# Reading a nanobody interface with a cupin, mutation by mutation

The target, a cupin from Sphingobacteriaceae (possibly one domain of the protein): MIIKEVLAQLAESQTGPIIKVLERGDQFKVIVLAFKKEMVLRAHQTPLKTKLVVIEGKVSYKEAGRLVVLDQFDDLEIPKKVLHSVEAIADSICLLIQSQEADKS

The starting binder, a 119-residue nanobody: EVQLVESGGGLVQPGGSLRLSCAASGFDLEYYLISWVRQAPGKGLEWVSYILPVLDSKNYADSVKGRFTISRDNSKNTLYLQMNSLRAEDTASYYCARDAGRRSGYDVWGQGTLVTVSS

In silico complex, binder last:
């Protein structure tokens, strides 16, 4: 019941968004990302191809030169090695779907 | 009780290296955004680096890119900062801090560890 656990932890959180692995395979992982309004996943980058999907709520995705507001059921592909951040405009539940690359990436 | 405790600071010559540790207790480090922040003598706080929870995605201040590496060992509940090619300007007290998850602020701080870069 990972999503229910994440929501229960978020309701009790005094510190920040909750991030947990929902599912992991050999070449991918799916991560649950949950925010209260105004929480921020601060600027970061990853070598992995990542898709952000909004299951509930509304978030602002920001990278250099681009800001995209994502509503429920919107998705956005995040390019590799691009610095970006995500801010919750409302209480939100998102999925991050990451594709693993072969060694030496 | 939630704690962060830094260690590994010391005196080092320019061009040298140090590895800082930040041991967490009372919570699972993997699931929180943790930053390294530093304060040079007589100056304000300067963000250095952080690692995202679960994702291991990282970010660095421009002043340290290519010289510093943040990492996390979840089995030891410990965060690290490997500092290479140290400069006099890196002299500061270094803190690890847990991000509150809002636009600003940290809700748990370590006591800091002093790094002095001097010939």
């Amino acid at each position: 019941m990972i999503i229910k656990e994440v929501l229960a932890q978020l309701a009790e959180s005094q510190t920040g968004p909750i991030i947990k692995v929902l599912e992991r395979g050999d070449q991918f992982k799916v991560i649950v990302l949950a925010f209260k309004k105004e929480m921020v996943l601060r600027a970061h980058q990853t070598p992995l191809k990542t898709k952000l999907v909004v299951i509930e709520g509304k978030v602002s995705y920001k990278e250099a030169g681009r800001l995209v507001v994502l509503d429920q059921f919107d998705d956005l592909e995040i390019p590799k090695k691009v610095l970006h951040s995500v801010e919750a405009i409302a209480d939100s539940i998102c999925l991050l779907i990451q594709s693993q690359e072969a060694d030496k990436s | 009780e939630v704690q962060l405790v830094e260690s590994g600071g010391g005196l080092v010559q320019p061009g040298g290296s140090l590895r800082l540790s930040c041991a967490a207790s009372g919570f699972d480090l993997e699931y929180y955004l943790i930053s390294w922040v530093r304060q040079a003598p007589g100056k304000g706080l300067e963000w250095v680096s952080y690692i995202l929870p679960v994702l291991d995605s990282k970010n660095y201040a421009d002043s340290v890119k290519g010289r510093f590496t943040i990492s996390r060992d979840n089995s030891k509940n410990t965060l690290y900062l490997q500092m290479n090619s140290l400069r006099a300007e890196d002299t500061a007290s270094y803190y690890c801090a847990r991000d509150a998850g809002r636009r600003s602020g940290y809700d748990v701080w370590g006591q800091g560890t002093l790094v002095t870069v001097s010939s």

The target site comprised strand residues I19, K20, V21, R24, K29, I31, V40, L41, L96 and Q98, and loop residues S13 to P17, R42, H44 to L48, and L83. Numbering runs sequentially along each chain rather than following an antibody scheme.

All structures and effects on binding here came from computation, not experiment. Each variant was built on, and compared with, the best design so far, called the current lead. The first lead was the starting nanobody, which could not be placed reliably on the target.

## 1. Position 33 in CDR1

Mutating L to F at position 33 left predicted affinity essentially unchanged. The variant did settle into a defined pose, its new ring resting against the target's P17, L41 and R42. Proline, leucine and the stem of arginine all offer an aromatic ring nonpolar surface, but the mutation was not kept.

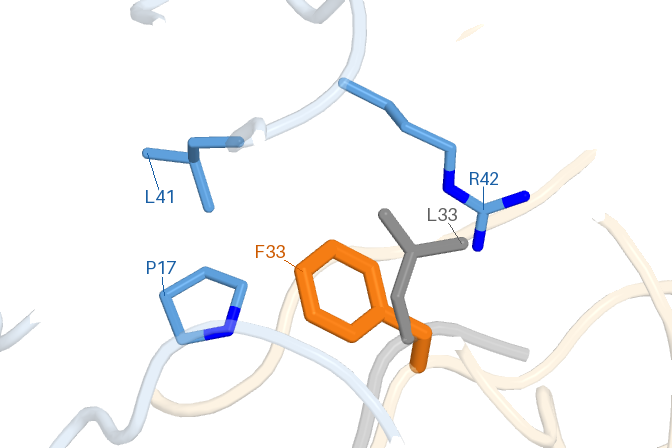
L to F at position 33 beside target P17, L41 and R42, with the old side chain gray, the new one orange and target residues blue, as in all close-ups. These views use one predicted model apiece and draw its polar contacts as dashes; only those that persist from model to model count as bonds in the text.

## 2. Position 33 in CDR1

The mutation L to R at position 33 was predicted to weaken binding. Neither design had a reliable pose, so no contact explained the loss, although a positive charge might be unwelcome near the target's R42. The starting design remained the current lead.

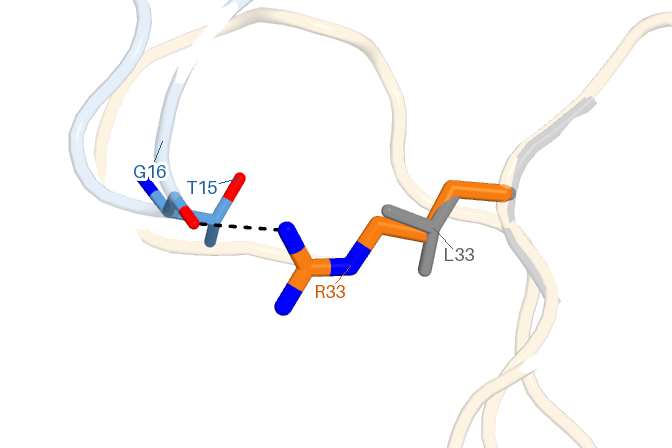
L to R at position 33 with target T15 and G16, the old binder overlaid on the new pose.

## 3. Positions 33 and 55 in CDR1 and CDR2

Combining L to I at position 33 with L to Y at position 55 gave a variant that underperformed in silico. One mutation moved a branch closer to the backbone, and the other introduced a larger, hydroxyl-bearing ring. With placement still uncertain, neither could be blamed individually, and both were dropped.

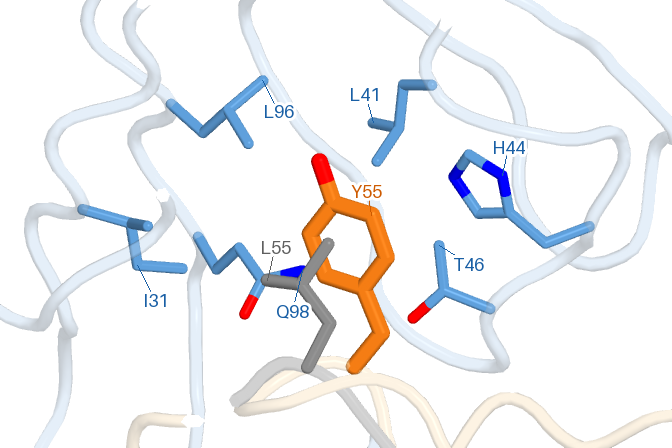
L to Y at position 55 among target I31, L41, H44, T46, L96 and Q98.

## 4. Position 101 in CDR3

With G to L at position 101, predicted affinity rose. A defined pose emerged, in which the backbone of L101 hydrogen-bonded to the backbone of the target's Q14. Since that bond did not involve the side chain, leucine may have helped by restricting a loop that glycine had left flexible. This variant became the current lead.

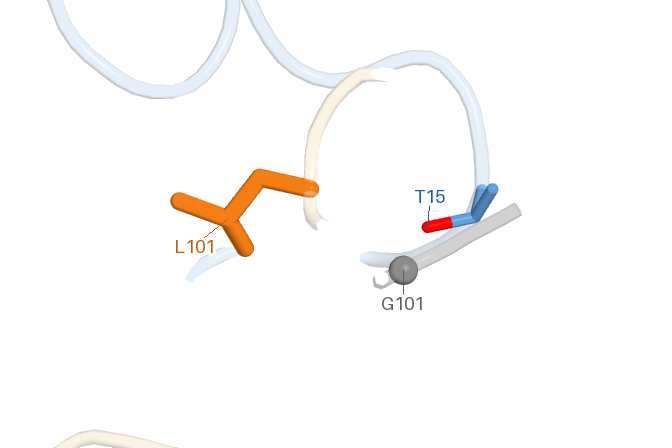
G to L at position 101 with target T15, the old binder overlaid on the new pose.

## 5. Position 102 in CDR3

Predicted affinity fell sharply with R to L at position 102. The arginine had formed a salt bridge with the target's E12, which leucine could not replace, and the variant had no dependable pose. A long, charged hydrogen-bond donor seemed to help anchor CDR3, and R102 stayed.

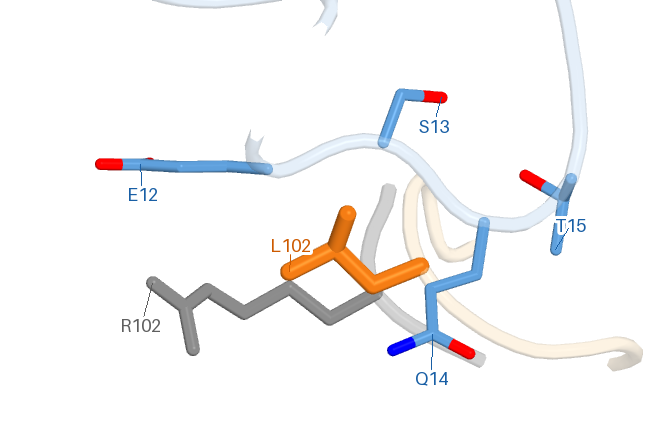
R to L at position 102 with target E12, S13, Q14 and T15, the variant overlaid on the earlier pose.

## 6. Position 103 in CDR3

Changing R to K at position 103 was predicted to weaken binding. R103 had only grazed the target's Q14 and T15, yet with lysine the placement became uncertain. The charge was preserved, and such slight contacts did not explain the loss. The arginine was retained.

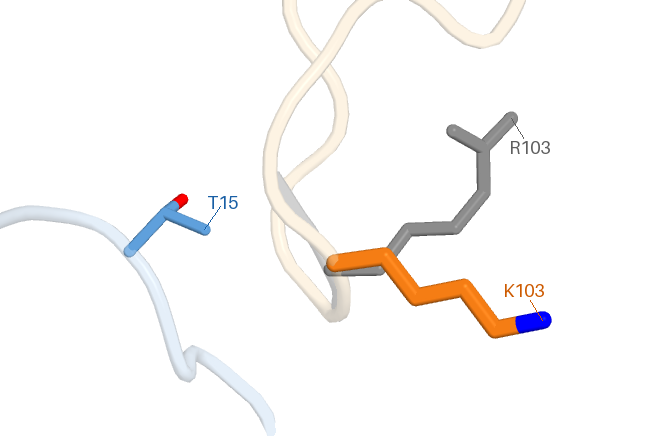
R to K at position 103 with target T15, the variant overlaid on the earlier pose.

## 7. Position 50 in CDR2

The variant with Y to W at position 50 underperformed in silico. Y50 had hydrogen-bonded to the backbone of the target's A43, whereas W50 gave no trustworthy pose. Tryptophan is bulkier and lacks the hydroxyl, so it probably could not reproduce that geometry. The current lead stood.

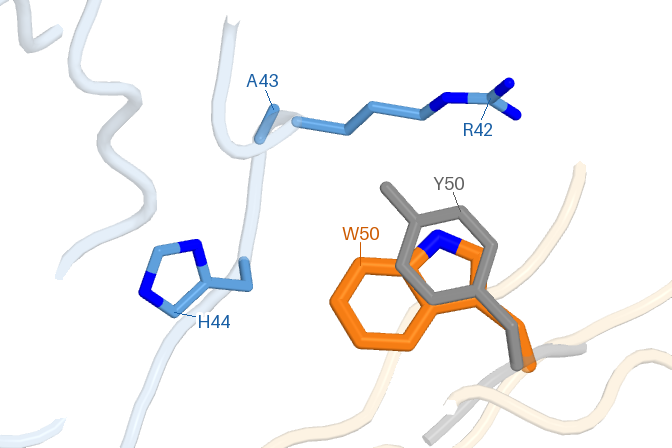
Y to W at position 50 beside target R42, A43 and H44.

## 8. Positions 33 and 102 in CDR1 and CDR3

Together, L to F at position 33 and R to L at position 102 were predicted to weaken binding greatly. In the lead, L33 had brushed the target's R42 and R102 had paired with its E12; the variant could not be placed reliably. Losing R102 alone had been similarly costly in variant 5, making it the likely cause. Neither mutation was kept.

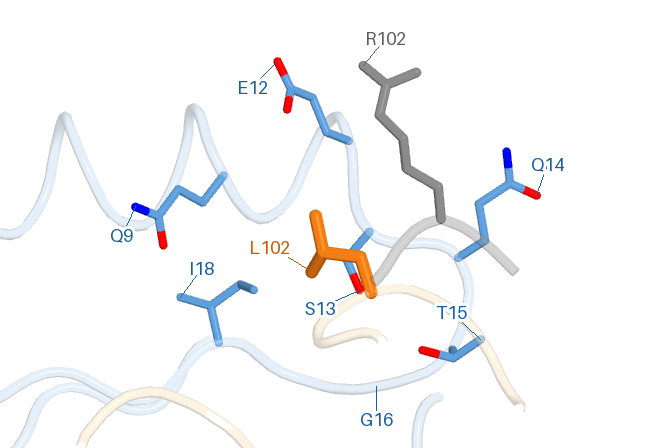
R to L at position 102 with target Q9, E12 to G16, and I18, the variant overlaid on the earlier pose.

## 9. Positions 33 and 104 in CDR1 and CDR3

Pairing L to F at position 33 with S to R at position 104 was predicted to strengthen binding. Where leucine had only skimmed the target's R42, F33 packed against both L41 and R42. R104, like the serine before it, hardly reached the target's T15. The binder's Y50 also gained packing on target R42, while its L55 left target I19.

The ring's fuller contact offered a plausible explanation, but F33 alone had made no difference on the starting design, so credit stayed with the pair. Both entered the current lead.

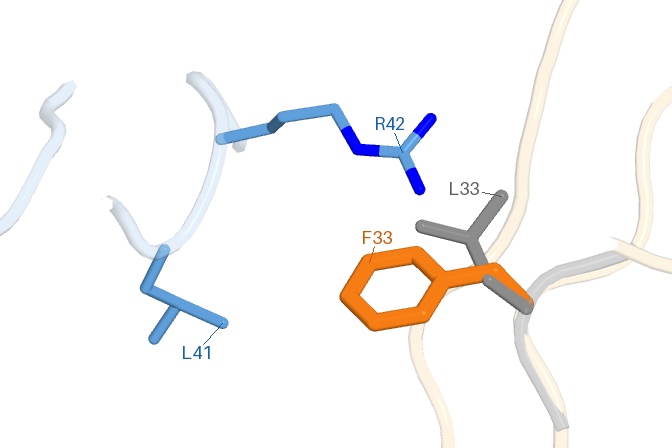
L to F at position 33 beside target L41 and R42.

## 10. Position 57 in CDR2

A steep fall in predicted affinity followed S to F at position 57. The serine had sat against the target's H44, and with phenylalanine no reliable pose remained. There was probably too little room for a ring beside this loop, and the serine stayed.

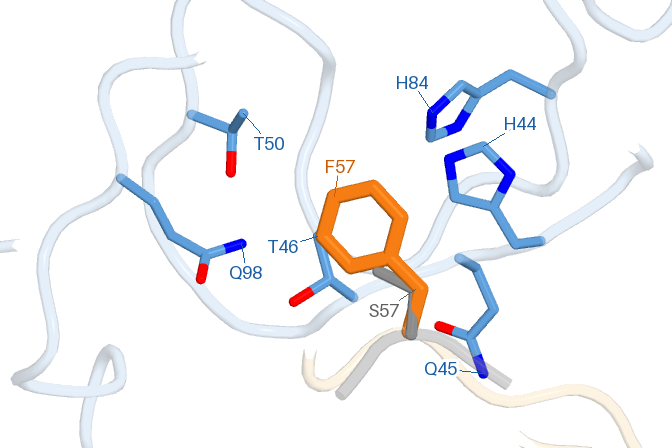
S to F at position 57 among target H44, Q45, T46, T50, H84 and Q98.

## 11. Position 52 in CDR2

The mutation L to F at position 52 performed about as well as the current lead in silico. Leucine had packed against the target's L41 and H44; phenylalanine lay against I19 and L41. The binder's F33 and Y50 picked up target H44, and Y50 moved its hydrogen bond from the target's A43 backbone to that of Q45. Meanwhile, Y50 lost target R42 and the binder's P53 lost target I19. The gains and losses apparently balanced, and L52 was retained.

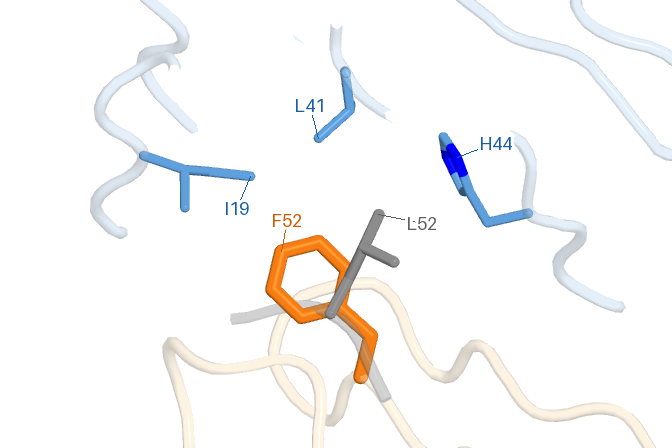
L to F at position 52 beside target I19, L41 and H44.

## 12. Position 100 in CDR3

Predicted affinity fell with A to T at position 100. The alanine backbone had hydrogen-bonded to the target's T15, which threonine scarcely touched. The binder's L101 also lost its backbone bond with target Q14, and R102 its salt bridge with target E12. Threonine branches close to the backbone and may have shifted this whole stretch of CDR3. It was not kept.

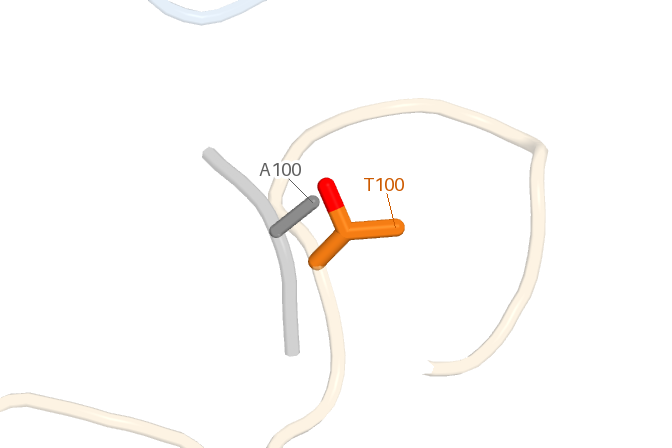
A to T at position 100, with no target residue near enough to be drawn.

## 13. Positions 56 and 102 in CDR2 and CDR3

A variant carrying D to V at position 56 and R to L at position 102 underperformed in silico. V56 traded a salt bridge with the target's K29 for packing on P47 and L48. L102 gave up the bridge to target E12, instead packing on T15 and G16 and hydrogen-bonding to T15 through its backbone. The binder's V54 lost target V21, and A100 and L101 lost their backbone bonds to the target. Nonpolar contact apparently did not repay these losses, though the effect of V56 was not isolated. Both mutations were dropped.

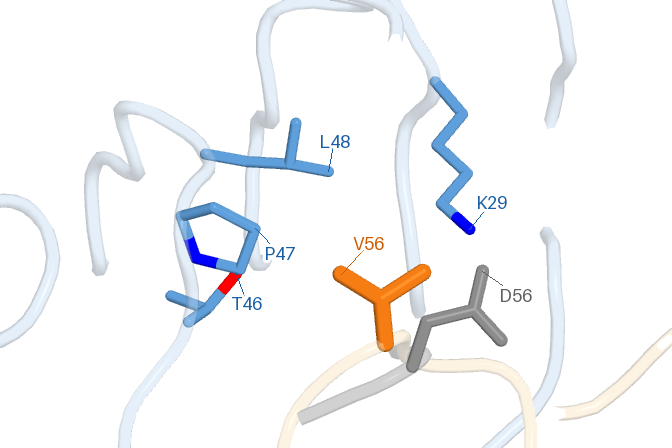
D to V at position 56 among target K29, T46, P47 and L48.

## 14. Positions 53 and 99 in CDR2 and CDR3

With P to Q at position 53 and D to E at position 99, the variant outperformed the current lead in silico. P53 had packed on the target's I19, whereas Q53 just grazed K29. E99 preserved the salt bridge with target R42 using a longer side chain. The binder's F33 and Y50 gained target H44, Y50 switched its hydrogen bond from the target's A43 backbone to that of Q45, and the binder's L52 left target L41 and H44.

A freer CDR2 backbone or the acid's extra reach might have helped, but the two were not tested separately. Both were carried forward.

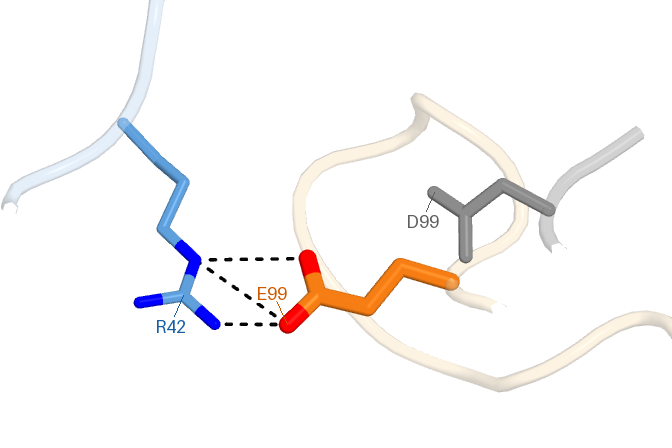
D to E at position 99 beside target R42.

## 15. Position 100 in CDR3

Mutating A to N at position 100 was predicted to strengthen binding greatly. In the current lead, alanine made only glancing contact with the target's T15. Asparagine packed against it and hydrogen-bonded to the backbone of target Q14, while the binder's L101 gained packing on target P17, L41 and R42. Unlike threonine, asparagine branches farther out and ends in an amide, which may have secured the loop and seated the neighboring leucine. This variant became the current lead.

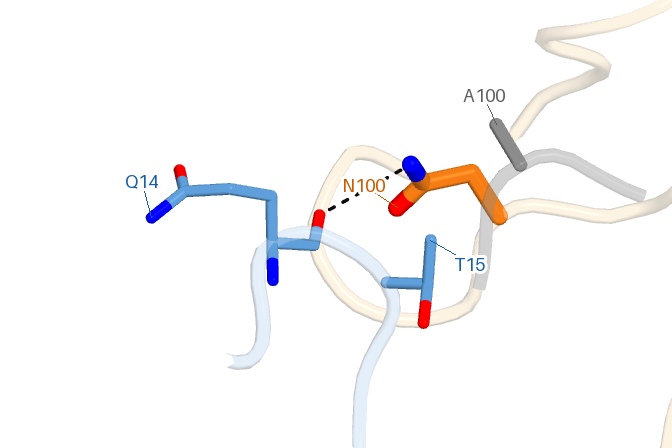
A to N at position 100 beside target Q14 and T15.

## 16. Position 57 in CDR2

With S to R at position 57, predicted affinity dropped sharply. The serine had by now been hydrogen-bonding to the backbone of the target's Q45, and arginine left the pose unresolved. Since both an aromatic and a charged replacement had fared badly, size was the likeliest shared problem. S57 stayed.

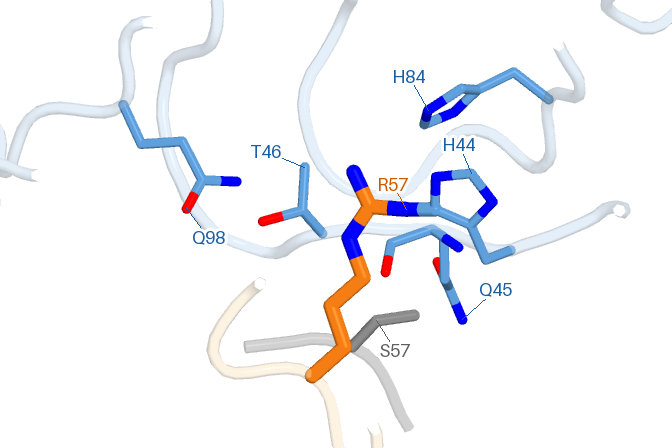
S to R at position 57 among target H44, Q45, T46, H84 and Q98.

## 17. Positions 56 and 99 in CDR2 and CDR3

The combination of D to N at position 56 and E to D at position 99 underperformed badly in silico. N56 kept the contacts with the target's T46 and L48, but its salt bridge to K29 became a neutral hydrogen bond. D99 still bridged to target R42 and also packed against it. The binder's L55 and S57 gained target H44, and L101 gained target G16. However, Y50 lost target R42, N100 its bond to target Q14, and L101 its backbone bond with target T15.

The missing charge, a shorter acid displacing CDR3, or both could have been responsible. Neither mutation was kept.

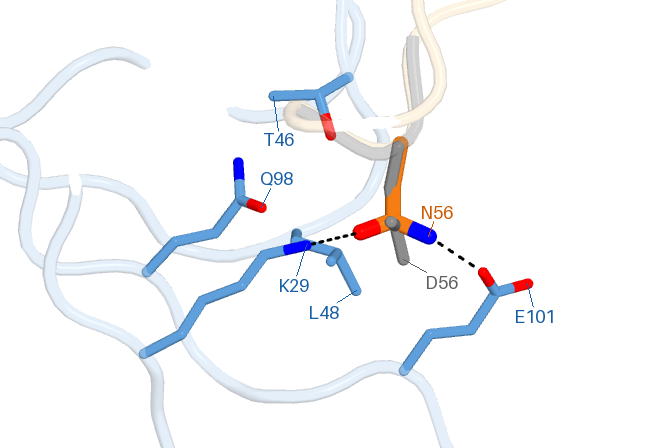
D to N at position 56 among target K29, T46, L48, Q98 and E101.

## The final design and what the target favors

Variant 15 was the best overall: EVQLVESGGGLVQPGGSLRLSCAASGFDLEYYFISWVRQAPGKGLEWVSYILQVLDSKNYADSVKGRFTISRDNSKNTLYLQMNSLRAEDTASYYCARENLRRRGYDVWGQGTLVTVSS

It differed from the start by F33, Q53, E99, N100, L101 and R104, had a confidently modelled interface, and far outperformed the starting nanobody in silico.

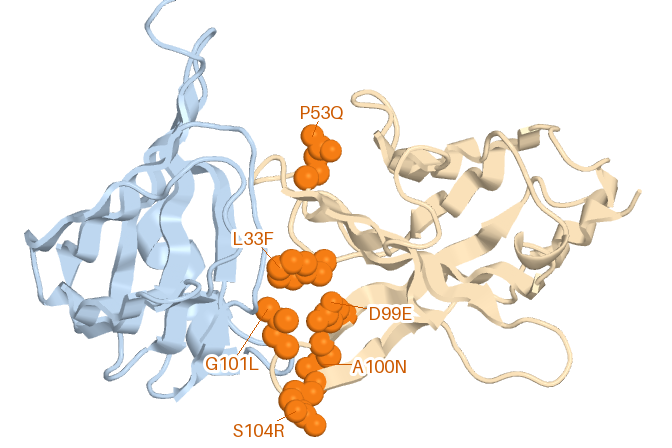
The whole final complex, with the target pale blue, the binder pale orange and side chains that differ from the start as orange spheres.

The predictions favored a CDR3 that hydrogen-bonded along the target's S13 to T15. This called for an amide at position 100, leucine at 101 to cover target P17, L41 and R42, and arginine at 102, which finally lay along that loop rather than bridging to target E12.

Aromatic residues at binder positions 33 and 50 covered target R42 and H44, while nonpolar V54 and L55 met target I19, I31 and L96. A small serine at 57 suited the target's Q45 backbone. Acids answered the target's positive charges: binder D56 paired with K29, E99 with R42, and E30, never varied, with R24.

The predictions disfavored bulky residues at 57, leucine at 102, threonine at 100, tryptophan at 50, lysine at 103 and arginine at 33. They also argued for keeping the charge at 56, although it was only ever removed alongside another mutation.